# A nanobody against a BrnT family toxin

The target is a BrnT family toxin from Sphingomonas: MEIEFDPAKRLLTLTDRRLDFLDAPRLFESRSLTVVDDRIDYGEERFVSYGFIDAIAIALVWTDREGVMRIISMRKMHIEEIQYVGLD

The starting binder is a nanobody: QVQLVESGGGLVQAGGSLRLSCAASGSIFRIIPMGWYRQAPGKQREVVATSANSGTTYYADSVKGRFTISRDNDKNTVDLQMNNLKPEDTADYYCRALILLSSGKLTAYWGQGTQVTVSS

Here is the predicted structure of the unmutated complex.
């Protein structure tokens, strides 16, 4: 799966959250749920995927740009979010 | 081996309706988003509508209120009901899905396309 991202944002996320955008495809290897992100009209389809990477609960924001997954943000889910989306 | 097969295209007068259907088959573990893109001659391919595996949907502004996407996760199908068709809807329509295979491979698949022509 081909991915792209802002390199500066990848570095900040790795440094500040210890999460690497390069790991994003691994979220889909286990139980996950994807929703369309409709909070704002972005002019493009945007998704939030909730899942696990190495047993860490992750929320991933991404978009599909002509067959390339563009990673917008990646963070750990709060316990309340895990309960809300019903992954366990 | 995964295959997406579209059907339902054709010629229709402006103001008319068509229903497109797409079926995915093969060694599929999970389909993540599944939806419809289109490409008019000389233009870039654009998203029309998408359904995520949660059931949430996206629509391009140009089709909101006229097109309705529906998805059946048990049959691995996605349909596009197109109402109040306009000549600018004329395009090749493509099914697209991001699919996790039973082998564990995650990749995007395209159908072969179905032509929609809307005459005035």
């Amino acid at each position: 799966m081909e991915i792209e991202f802002d390199p500066a944002k990848r570095l900040l996320t790795l440094t500040d959250r210890r999460l690497d955008f390069l790991d994003a495809p691994r979220l889909f290897e286990s139980r996950s749920l994807t929703v369309v992100d409709d909070r704002i009209d972005y002019g493009e389809e945007r998704f939030v995927s909730y899942g696990f990477i190495d047993a860490i609960a992750i929320a991933l924001v991404w978009t599909d740009r002509e067959g390339v997954m563009r990673i917008i943000s990646m963070r750990k889910m709060h316990i309340e979010e895990i309960q809300y989306v019903g992954l366990d | 081996q995964v295959q997406l097969v579209e059907s339902g295209g054709g010629l229709v007068q402006a103001g008319g309706s068509l229903r497109l259907s797409c079926a995915a088959s093969g060694s599929i573990f999970r389909i993540i988003p599944m939806g419809w893109y289109r490409q008019a001659p000389g233009k870039q391919r654009e998203v029309v509508a998408t359904s995520a595996n949660s059931g949430t949907t996206y629509y391009a502004d140009s089709v909101k209120g006229r097109f309705t996407i529906s998805r059946d996760n048990d049959k691995n199908t996605v349909d596009l009901q197109m109402n109040n068709l306009k000549p600018e809807d004329t395009a090749d329509y493509y099914c697209r899905a991001l699919i996790l295979l039973s082998s564990g491979k995650l990749t995007a698949y395209w159908g072969q396309g179905t032509q929609v022509t809307v005459s005035s």

Residues are numbered sequentially along each chain, not by an antibody convention. Every structure here is predicted, and each effect reflects a model's rating of the interface rather than a measurement.

The site includes a target strand running from Leu33 to Val36, the aromatic side chains of Phe28, Phe47 and Trp62, and several acidic residues. The binder's CDR2 loop lies along the strand and hydrogen-bonds to its backbone, while CDR1 meets target Phe28. CDR3 rests against target Met1, Phe28 and Trp62, and its Arg96 forms a salt bridge with target Asp64. Each candidate is made from the best design so far and compared with it.

## CDR2 and the margins of CDR3

The first candidate, T50F+L100Y, sends computed binding sharply down. In the starting design, Thr50 of CDR2 hydrogen-bonds to target Glu45 and rests against target Phe47, while Leu100 of CDR3 only grazes target Phe28. The candidate has no reliable predicted placement, so its contacts are unknown. Phenylalanine removes a hydroxyl and adds bulk, a plausible cause, but the two changes cannot be judged separately.

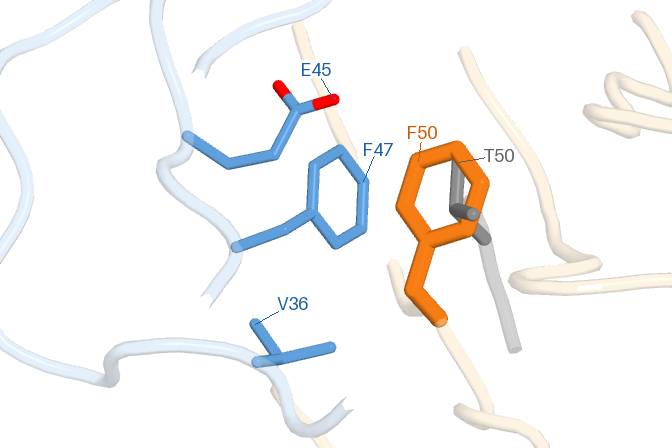
T50F beside target Val36, Glu45 and Phe47, with the old side chain in gray, the new one in orange and the target's residues in blue. Only one of the repeated predictions is pictured each time, with dashes for its possible hydrogen bonds; the text counts only contacts that most of the models share.

With T57V+Y58R, both in CDR2, computed binding goes far down. Binder Thr57 hardly reaches target Val36, whereas binder Tyr58 lies against target Val36, Glu44 and Glu45. Arginine might seem a natural partner for those glutamates, yet no dependable complex emerges. A flexible, charged chain may be a poor substitute for the ring's packing surface, though the valine could also contribute.

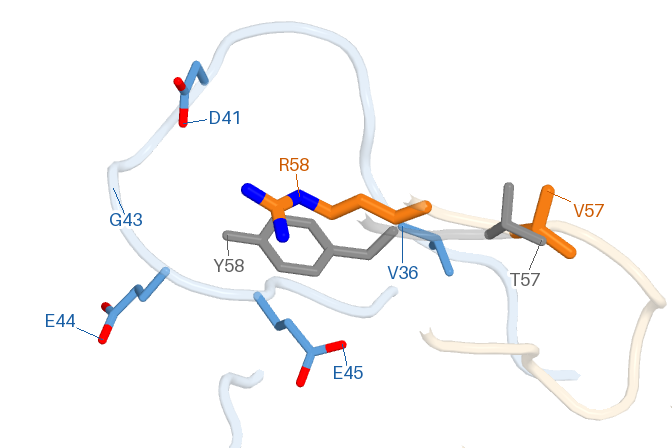
T57V+Y58R near target Val36, Asp41, Glu44 and Glu45.

A52I+T107D brings computed binding down steeply. Ala52 of CDR2 nestles against target Thr34, Val35 and Phe47, and Thr107 of CDR3 just brushes target Met1. The new arrangement is uncertain. A branched isoleucine may not fit where a methyl group sits so close to the strand, although the aspartate's share is unknown.

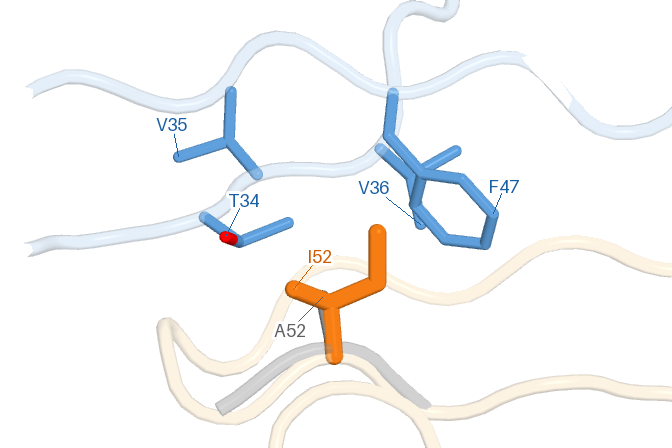
A52I, laid onto the earlier design's pose, with target Thr34, Val35, Val36 and Phe47.

Y58E comes alone, and computed binding drops a long way. The CDR2 ring that lay against target Val36, Glu44 and Glu45 gives way to a carboxylate, and the binder no longer settles convincingly on the target. Lost nonpolar contact and repulsion from the acidic neighbours are both likely costs.

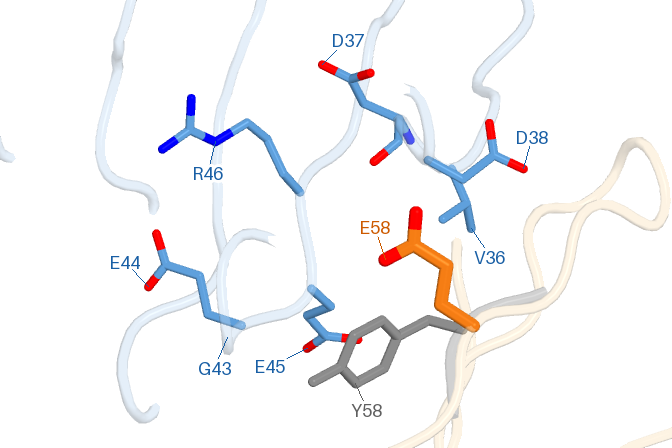
Y58E, superimposed on the earlier pose, with target Val36, Asp37, Asp38, Glu44 and Glu45.

Under T107E, computed binding goes up. This CDR3 position makes only glancing contact with target Met1, both as threonine and as glutamate, so the contacts do not explain the gain. The candidate becomes the best design so far, and Glu107 is carried forward.

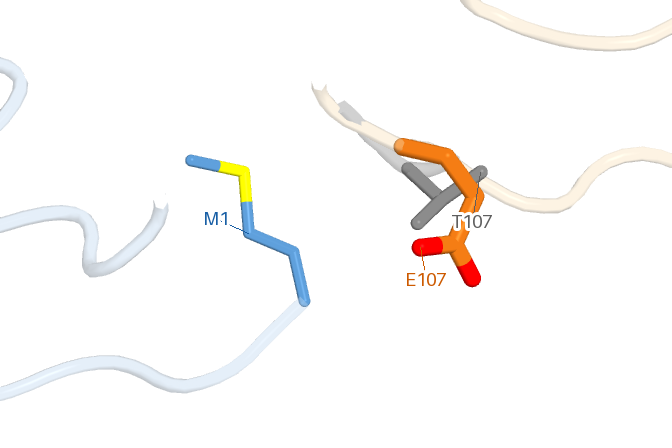
T107E beside target Met1.

## Along the target strand

Combining I32L+T50F takes computed binding far down. Ile32 of CDR1 touches target Phe28 and Thr34, while binder Thr50 lies against target Glu45 and Phe47 and hydrogen-bonds to the glutamate. No trustworthy structure shows what replaces these contacts. Both candidates containing T50F fare badly, which casts suspicion on it, but neither tests it alone.

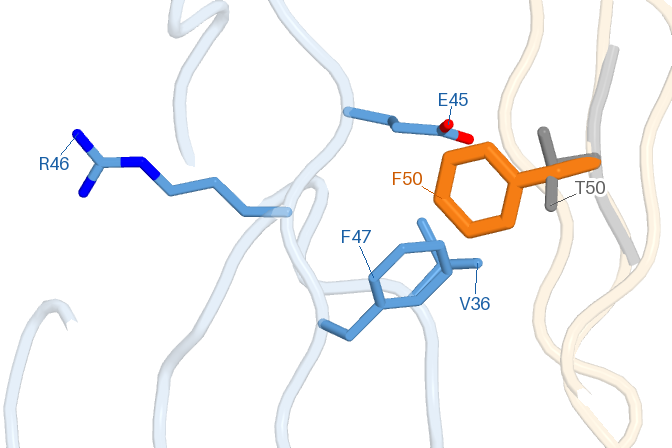
T50F, laid onto the earlier pose, with target Val36, Glu45, Arg46 and Phe47.

Computed binding falls heavily with T56I. Thr56 of CDR2 rests on target Val35 and forms a hydrogen bond to the backbone of target Val36. Isoleucine keeps the branched shape but is larger and has no hydroxyl, and the binder's placement becomes doubtful. Even beside two valines, a polar group appears valuable, because the strand offers its backbone as well as its side chains.

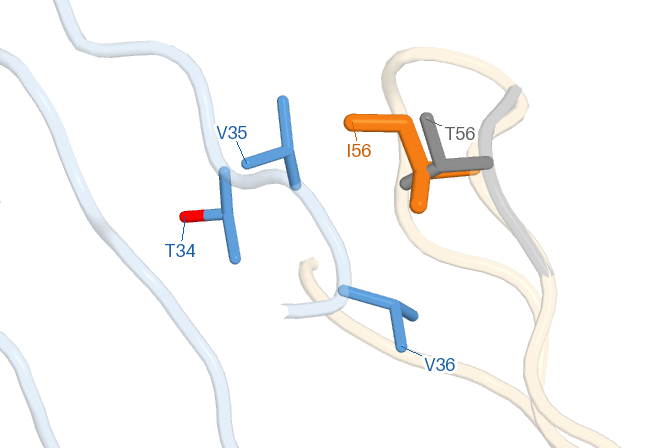
T56I, overlaid on the earlier pose, with target Thr34, Val35 and Val36.

For N53Y, the result is a large fall in computed binding. Asn53 of CDR2 hydrogen-bonds to the backbone of target Thr34. The candidate yields no clear bound geometry, but tyrosine holds its polar group much farther out than asparagine does and probably cannot reproduce that close contact.

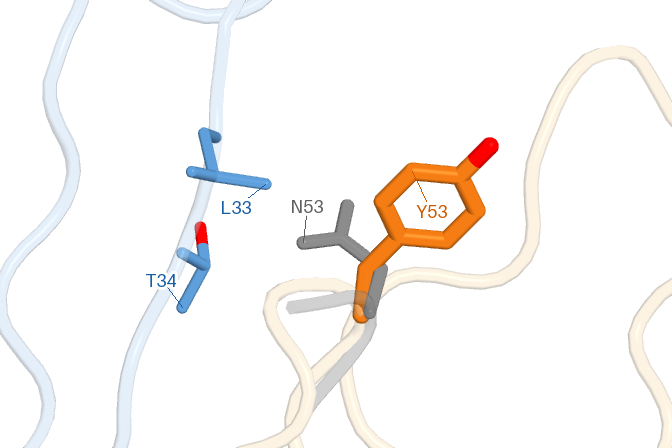
N53Y, laid onto the earlier pose, beside target Leu33 and Thr34.

I32L+T56V lowers computed binding greatly. The complex is too uncertain to read, so only the former contacts offer guidance. Leucine shifts the branch point of the CDR1 side chain that fitted against target Phe28 and Thr34. Valine nearly matches binder Thr56 in shape but lacks a hydroxyl for the backbone of target Val36. The result agrees with a need for that hydroxyl, without clearing I32L.

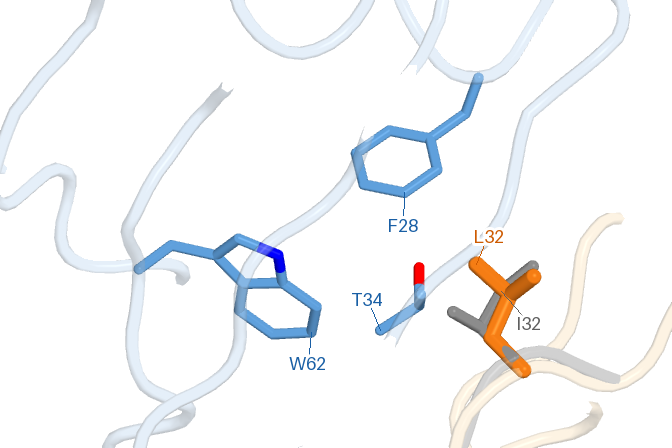
I32L, superimposed on the earlier pose, with target Phe28, Thr34 and Trp62.

When CDR2 receives N53I+S54R, computed binding goes down sharply. Binder Asn53 and Ser54 both hydrogen-bond to the backbone of target Thr34. The serine also pairs its own backbone with that residue and lies against target Leu33 and Val35. Replacing two compact polar residues with a hydrophobic one and a long charged one plausibly disrupts this close fit, and no convincing alternative is predicted.

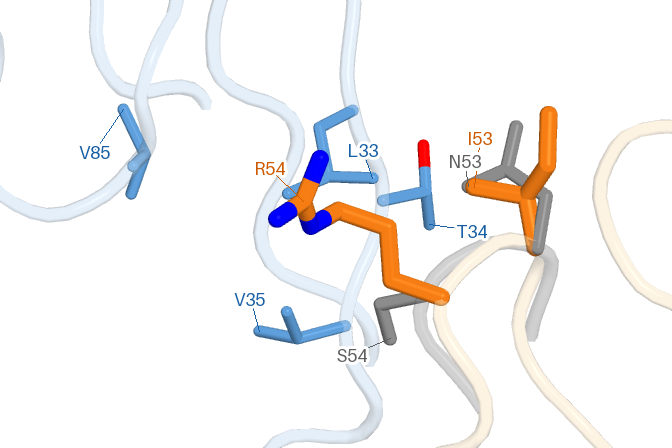
N53I+S54R, laid onto the earlier pose, with target Leu33, Thr34, Val35 and Val85.

A52G drives computed binding far down. In the best design so far, this CDR2 alanine touches target Thr34 and Val35; with glycine, the binder has no well-defined position. Removing the methyl group may both leave a gap and loosen the loop. Taken with the isoleucine candidate, this suggests that position 52 needs a side chain, but a small one.

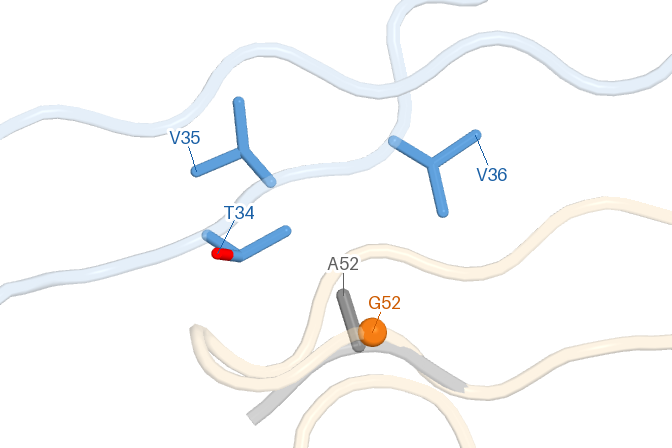
A52G, overlaid on the earlier pose, with target Thr34, Val35 and Val36.

After Y58N, computed binding is much lower. Asparagine is uncharged, so the repulsion proposed for glutamate cannot account for every loss at this CDR2 position. No reliable contacts are available for it, but a short polar side chain probably cannot cover target Val36 and the stems of target Glu44 and Glu45 as the ring does.

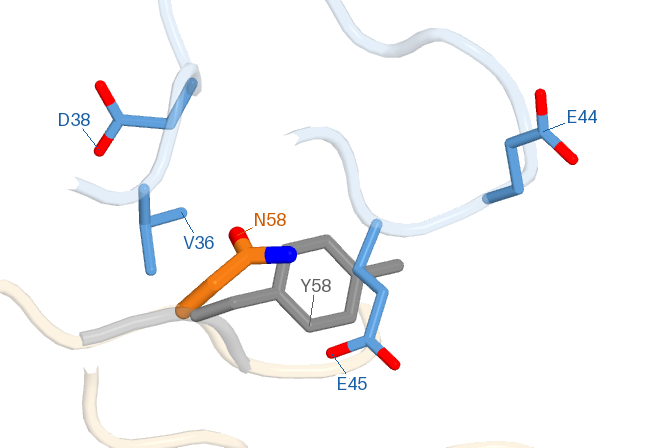
Y58N, laid onto the earlier pose, with target Val36, Asp38, Glu44 and Glu45.

## The CDR3 face and the acidic loop

The pair Y58N+L98I pulls computed binding steeply down. Leu98 of CDR3 sits against target Met1 and Trp62, and binder Tyr58 against target Val36, Glu44 and Glu45; where their replacements sit is unresolved. Since Y58N alone already causes a large loss, this candidate says little about isoleucine at position 98.

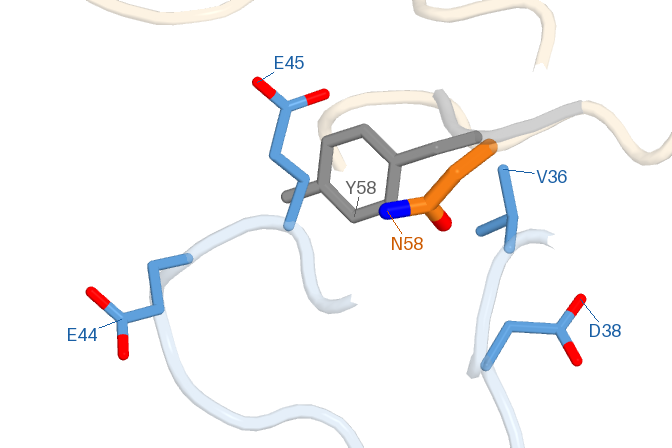
Y58N, superimposed on the earlier pose, among target Val36, Asp38, Glu44 and Glu45.

With L98I+L100F, computed binding goes up by a wide margin. In CDR3, Ile98 keeps the leucine's contacts with target Met1 and Trp62 and adds target Asp64. Binder Phe100 lies against target Phe28 and Glu29, where leucine only skimmed Phe28. Fuller coverage of this aromatic patch is a likely benefit, though neither change can take the credit alone.

Contacts also shift in CDR2. Binder Ala52 reaches target Val36, and binder Tyr58 exchanges target Glu45 for Asp38 and Ile40. In the framework, binder Asp61 is no longer close to the like charge of target Asp41. Both changes join T107E in the best design so far.

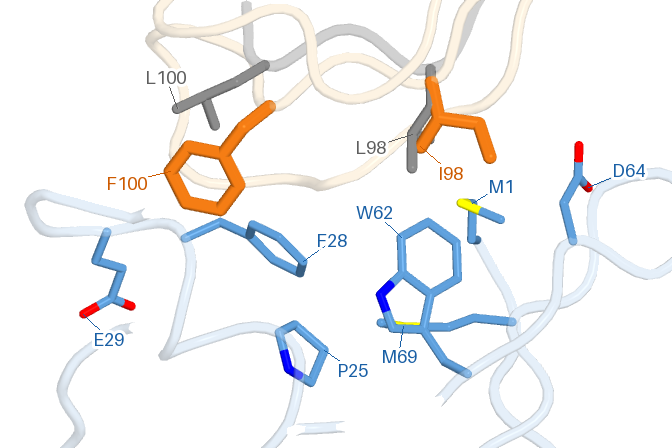
L98I+L100F with target Met1, Phe28, Glu29, Trp62 and Asp64.

L106F sends computed binding a long way down. At this CDR3 position, both leucine and phenylalanine form a backbone-to-backbone hydrogen bond with target Met1 and touch target Met1, Phe28 and Met69, so the local contacts do not explain the loss. Elsewhere, the preceding shifts reverse. Binder Ala52 loses target Val36, which binder Thr56 now touches; binder Tyr58 returns from target Asp38 and Ile40 to Glu45; and binder Asp61 again approaches target Asp41. The larger ring may alter how the whole nanobody sits.

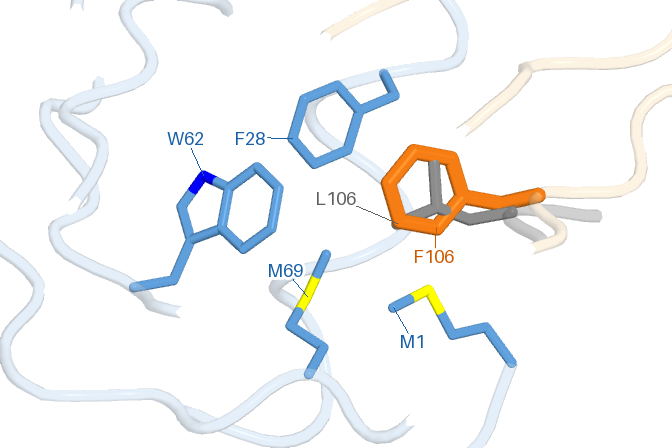
L106F among target Met1, Phe28, Trp62 and Met69.

Computed binding rises with F29S+Y58L. Phe29 of CDR1 only brushes target Phe28 and Glu29, and serine there makes no consistent contact. In CDR2, Leu58 keeps the tyrosine's contacts with target Val36, Asp38 and Ile40 and adds Glu45. Binder Tyr37, in the framework, also gains packing against that glutamate, while binder Leu106 and Ala108 lose their contacts with target Met69 and Met1, respectively.

Set beside arginine, glutamate and asparagine, leucine suggests that position 58 needs nonpolar surface more than an aromatic ring. It arrives with F29S and in a different background, however, so its own contribution is uncertain. Both changes are carried forward.

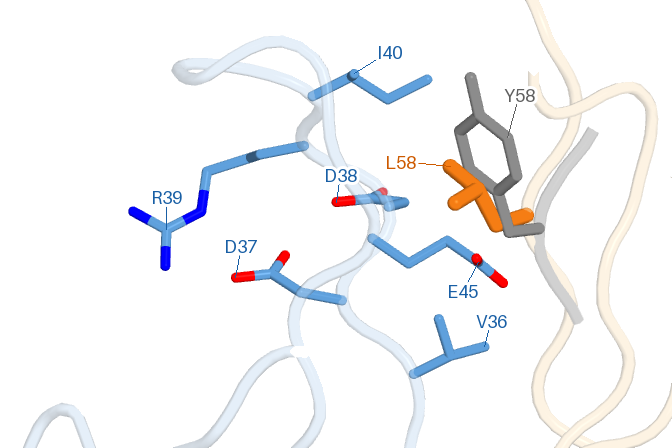
Y58L beside target Val36, Asp38, Ile40 and Glu45.

Introducing L106Y brings computed binding sharply down. Leu106 of CDR3 pairs its backbone with target Met1 and fits against target Met1 and Phe28, whereas the tyrosine candidate cannot be placed with confidence. Both aromatic replacements have now been costly on their own, suggesting a space better shaped for leucine than for a broad, rigid ring.

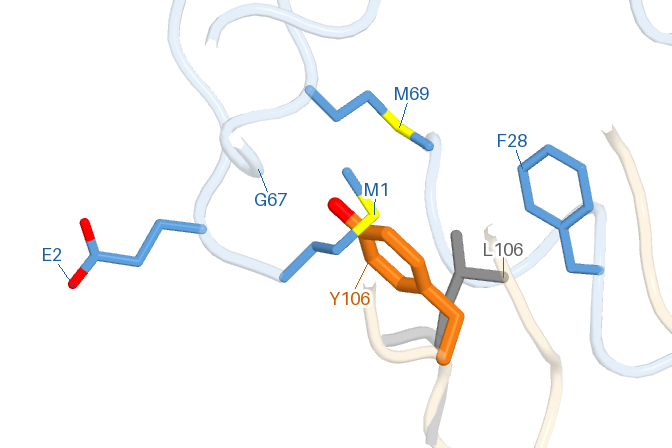
L106Y, laid onto the earlier pose, with target Met1, Glu2, Phe28 and Met69.

## The strand backbone and the loop periphery

T56S+S102R leaves computed binding about level. Like threonine, Ser56 in CDR2 touches target Val35 and hydrogen-bonds to the backbone of target Val36. Position 102 in CDR3 has no lasting target contact as either serine or arginine, and binder Leu106 regains target Met69. The contrast with isoleucine and valine suggests that the hydroxyl at position 56 matters more than the methyl group. Neither change is kept.

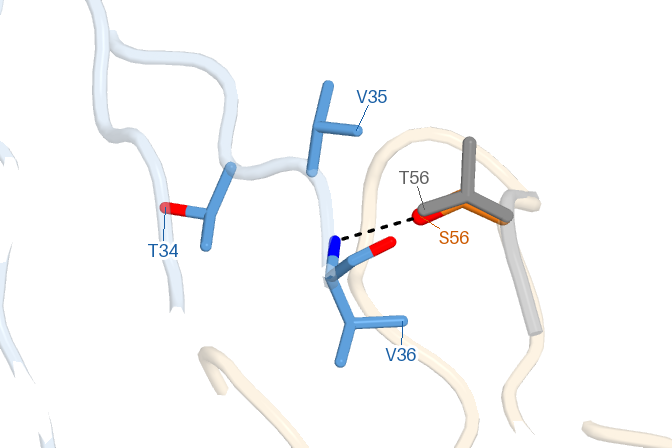
T56S beside target Thr34, Val35 and Val36.

With I31V+T56S, computed binding is essentially unchanged. Position 31 in CDR1 makes no persistent contact before or after, and binder Ser56 again preserves the contacts with target Val35 and Val36. Serine thus appears acceptable alongside two different changes, but offers no evident advantage, and the best design so far stands.

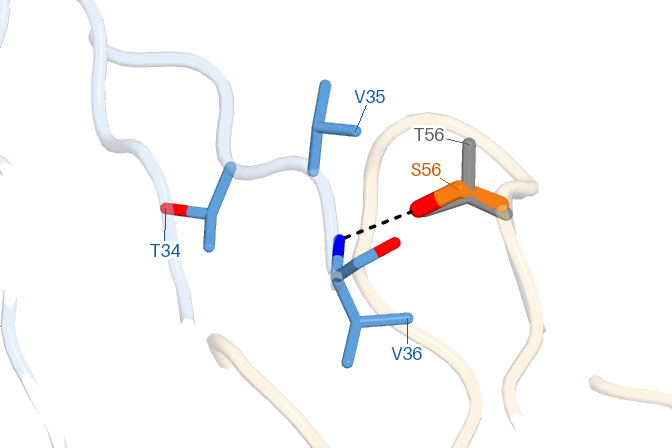
T56S with target strand residues Thr34, Val35 and Val36.

## The whole interface

The best design overall carries F29S+Y58L+L98I+F100 substitutions only in its CDRs, together with T107E, the phenylalanine coming from L100F. Its computed binding is far above that of the starting design, and its interface is predicted with confidence.

Its sequence is: QVQLVESGGGLVQAGGSLRLSCAASGSISRIIPMGWYRQAPGKQREVVATSANSGTTLYADSVKGRFTISRDNDKNTVDLQMNNLKPEDTADYYCRAIIFLSSGKLEAYWGQGTQVTVSS

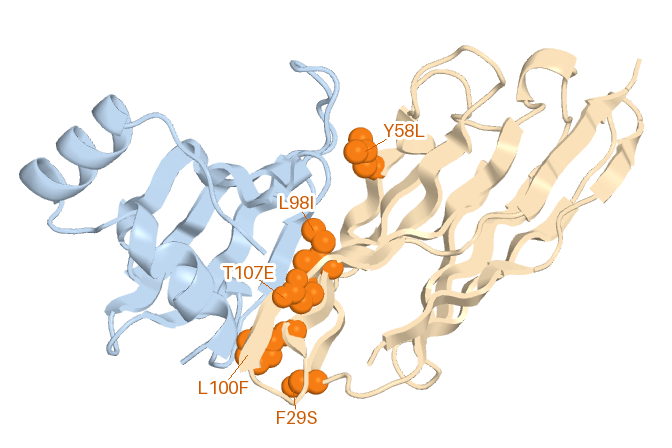
The final complex, with the target in pale blue, the binder in pale orange and the side chains that differ from the start as orange spheres.

Along the target strand, the predictions favor a compact CDR2: alanine at binder position 52, short hydrogen-bonding residues at 53 and 54, and threonine or serine at 56. Beside the strand, the hydroxyls of binder Tyr37 and Thr50 engage target Glu45. Binder position 58 does best with a substantial nonpolar surface, such as leucine's, facing target Val36 and Ile40 despite the acidic surroundings.

Around target Met1, Phe28 and Trp62, the predictions favor closely fitted hydrophobic residues: binder Ile32, Ile98 together with Phe100, and Leu106. Polar contacts border this patch. Binder Arg30 bonds to the backbone of target Phe28 and Ser30, binder Arg96 pairs with target Asp64, and in the final complex binder Glu107 bonds to the backbone of target Met1.

The changes to avoid, by these predictions, are glycine at binder position 52, tyrosine at 53, loss of the hydroxyl at 56, charged or short polar residues at 58, and aromatic rings at 106. Added bulk at 50, 52 and 54 also looks unfavorable, although that evidence comes only from paired changes.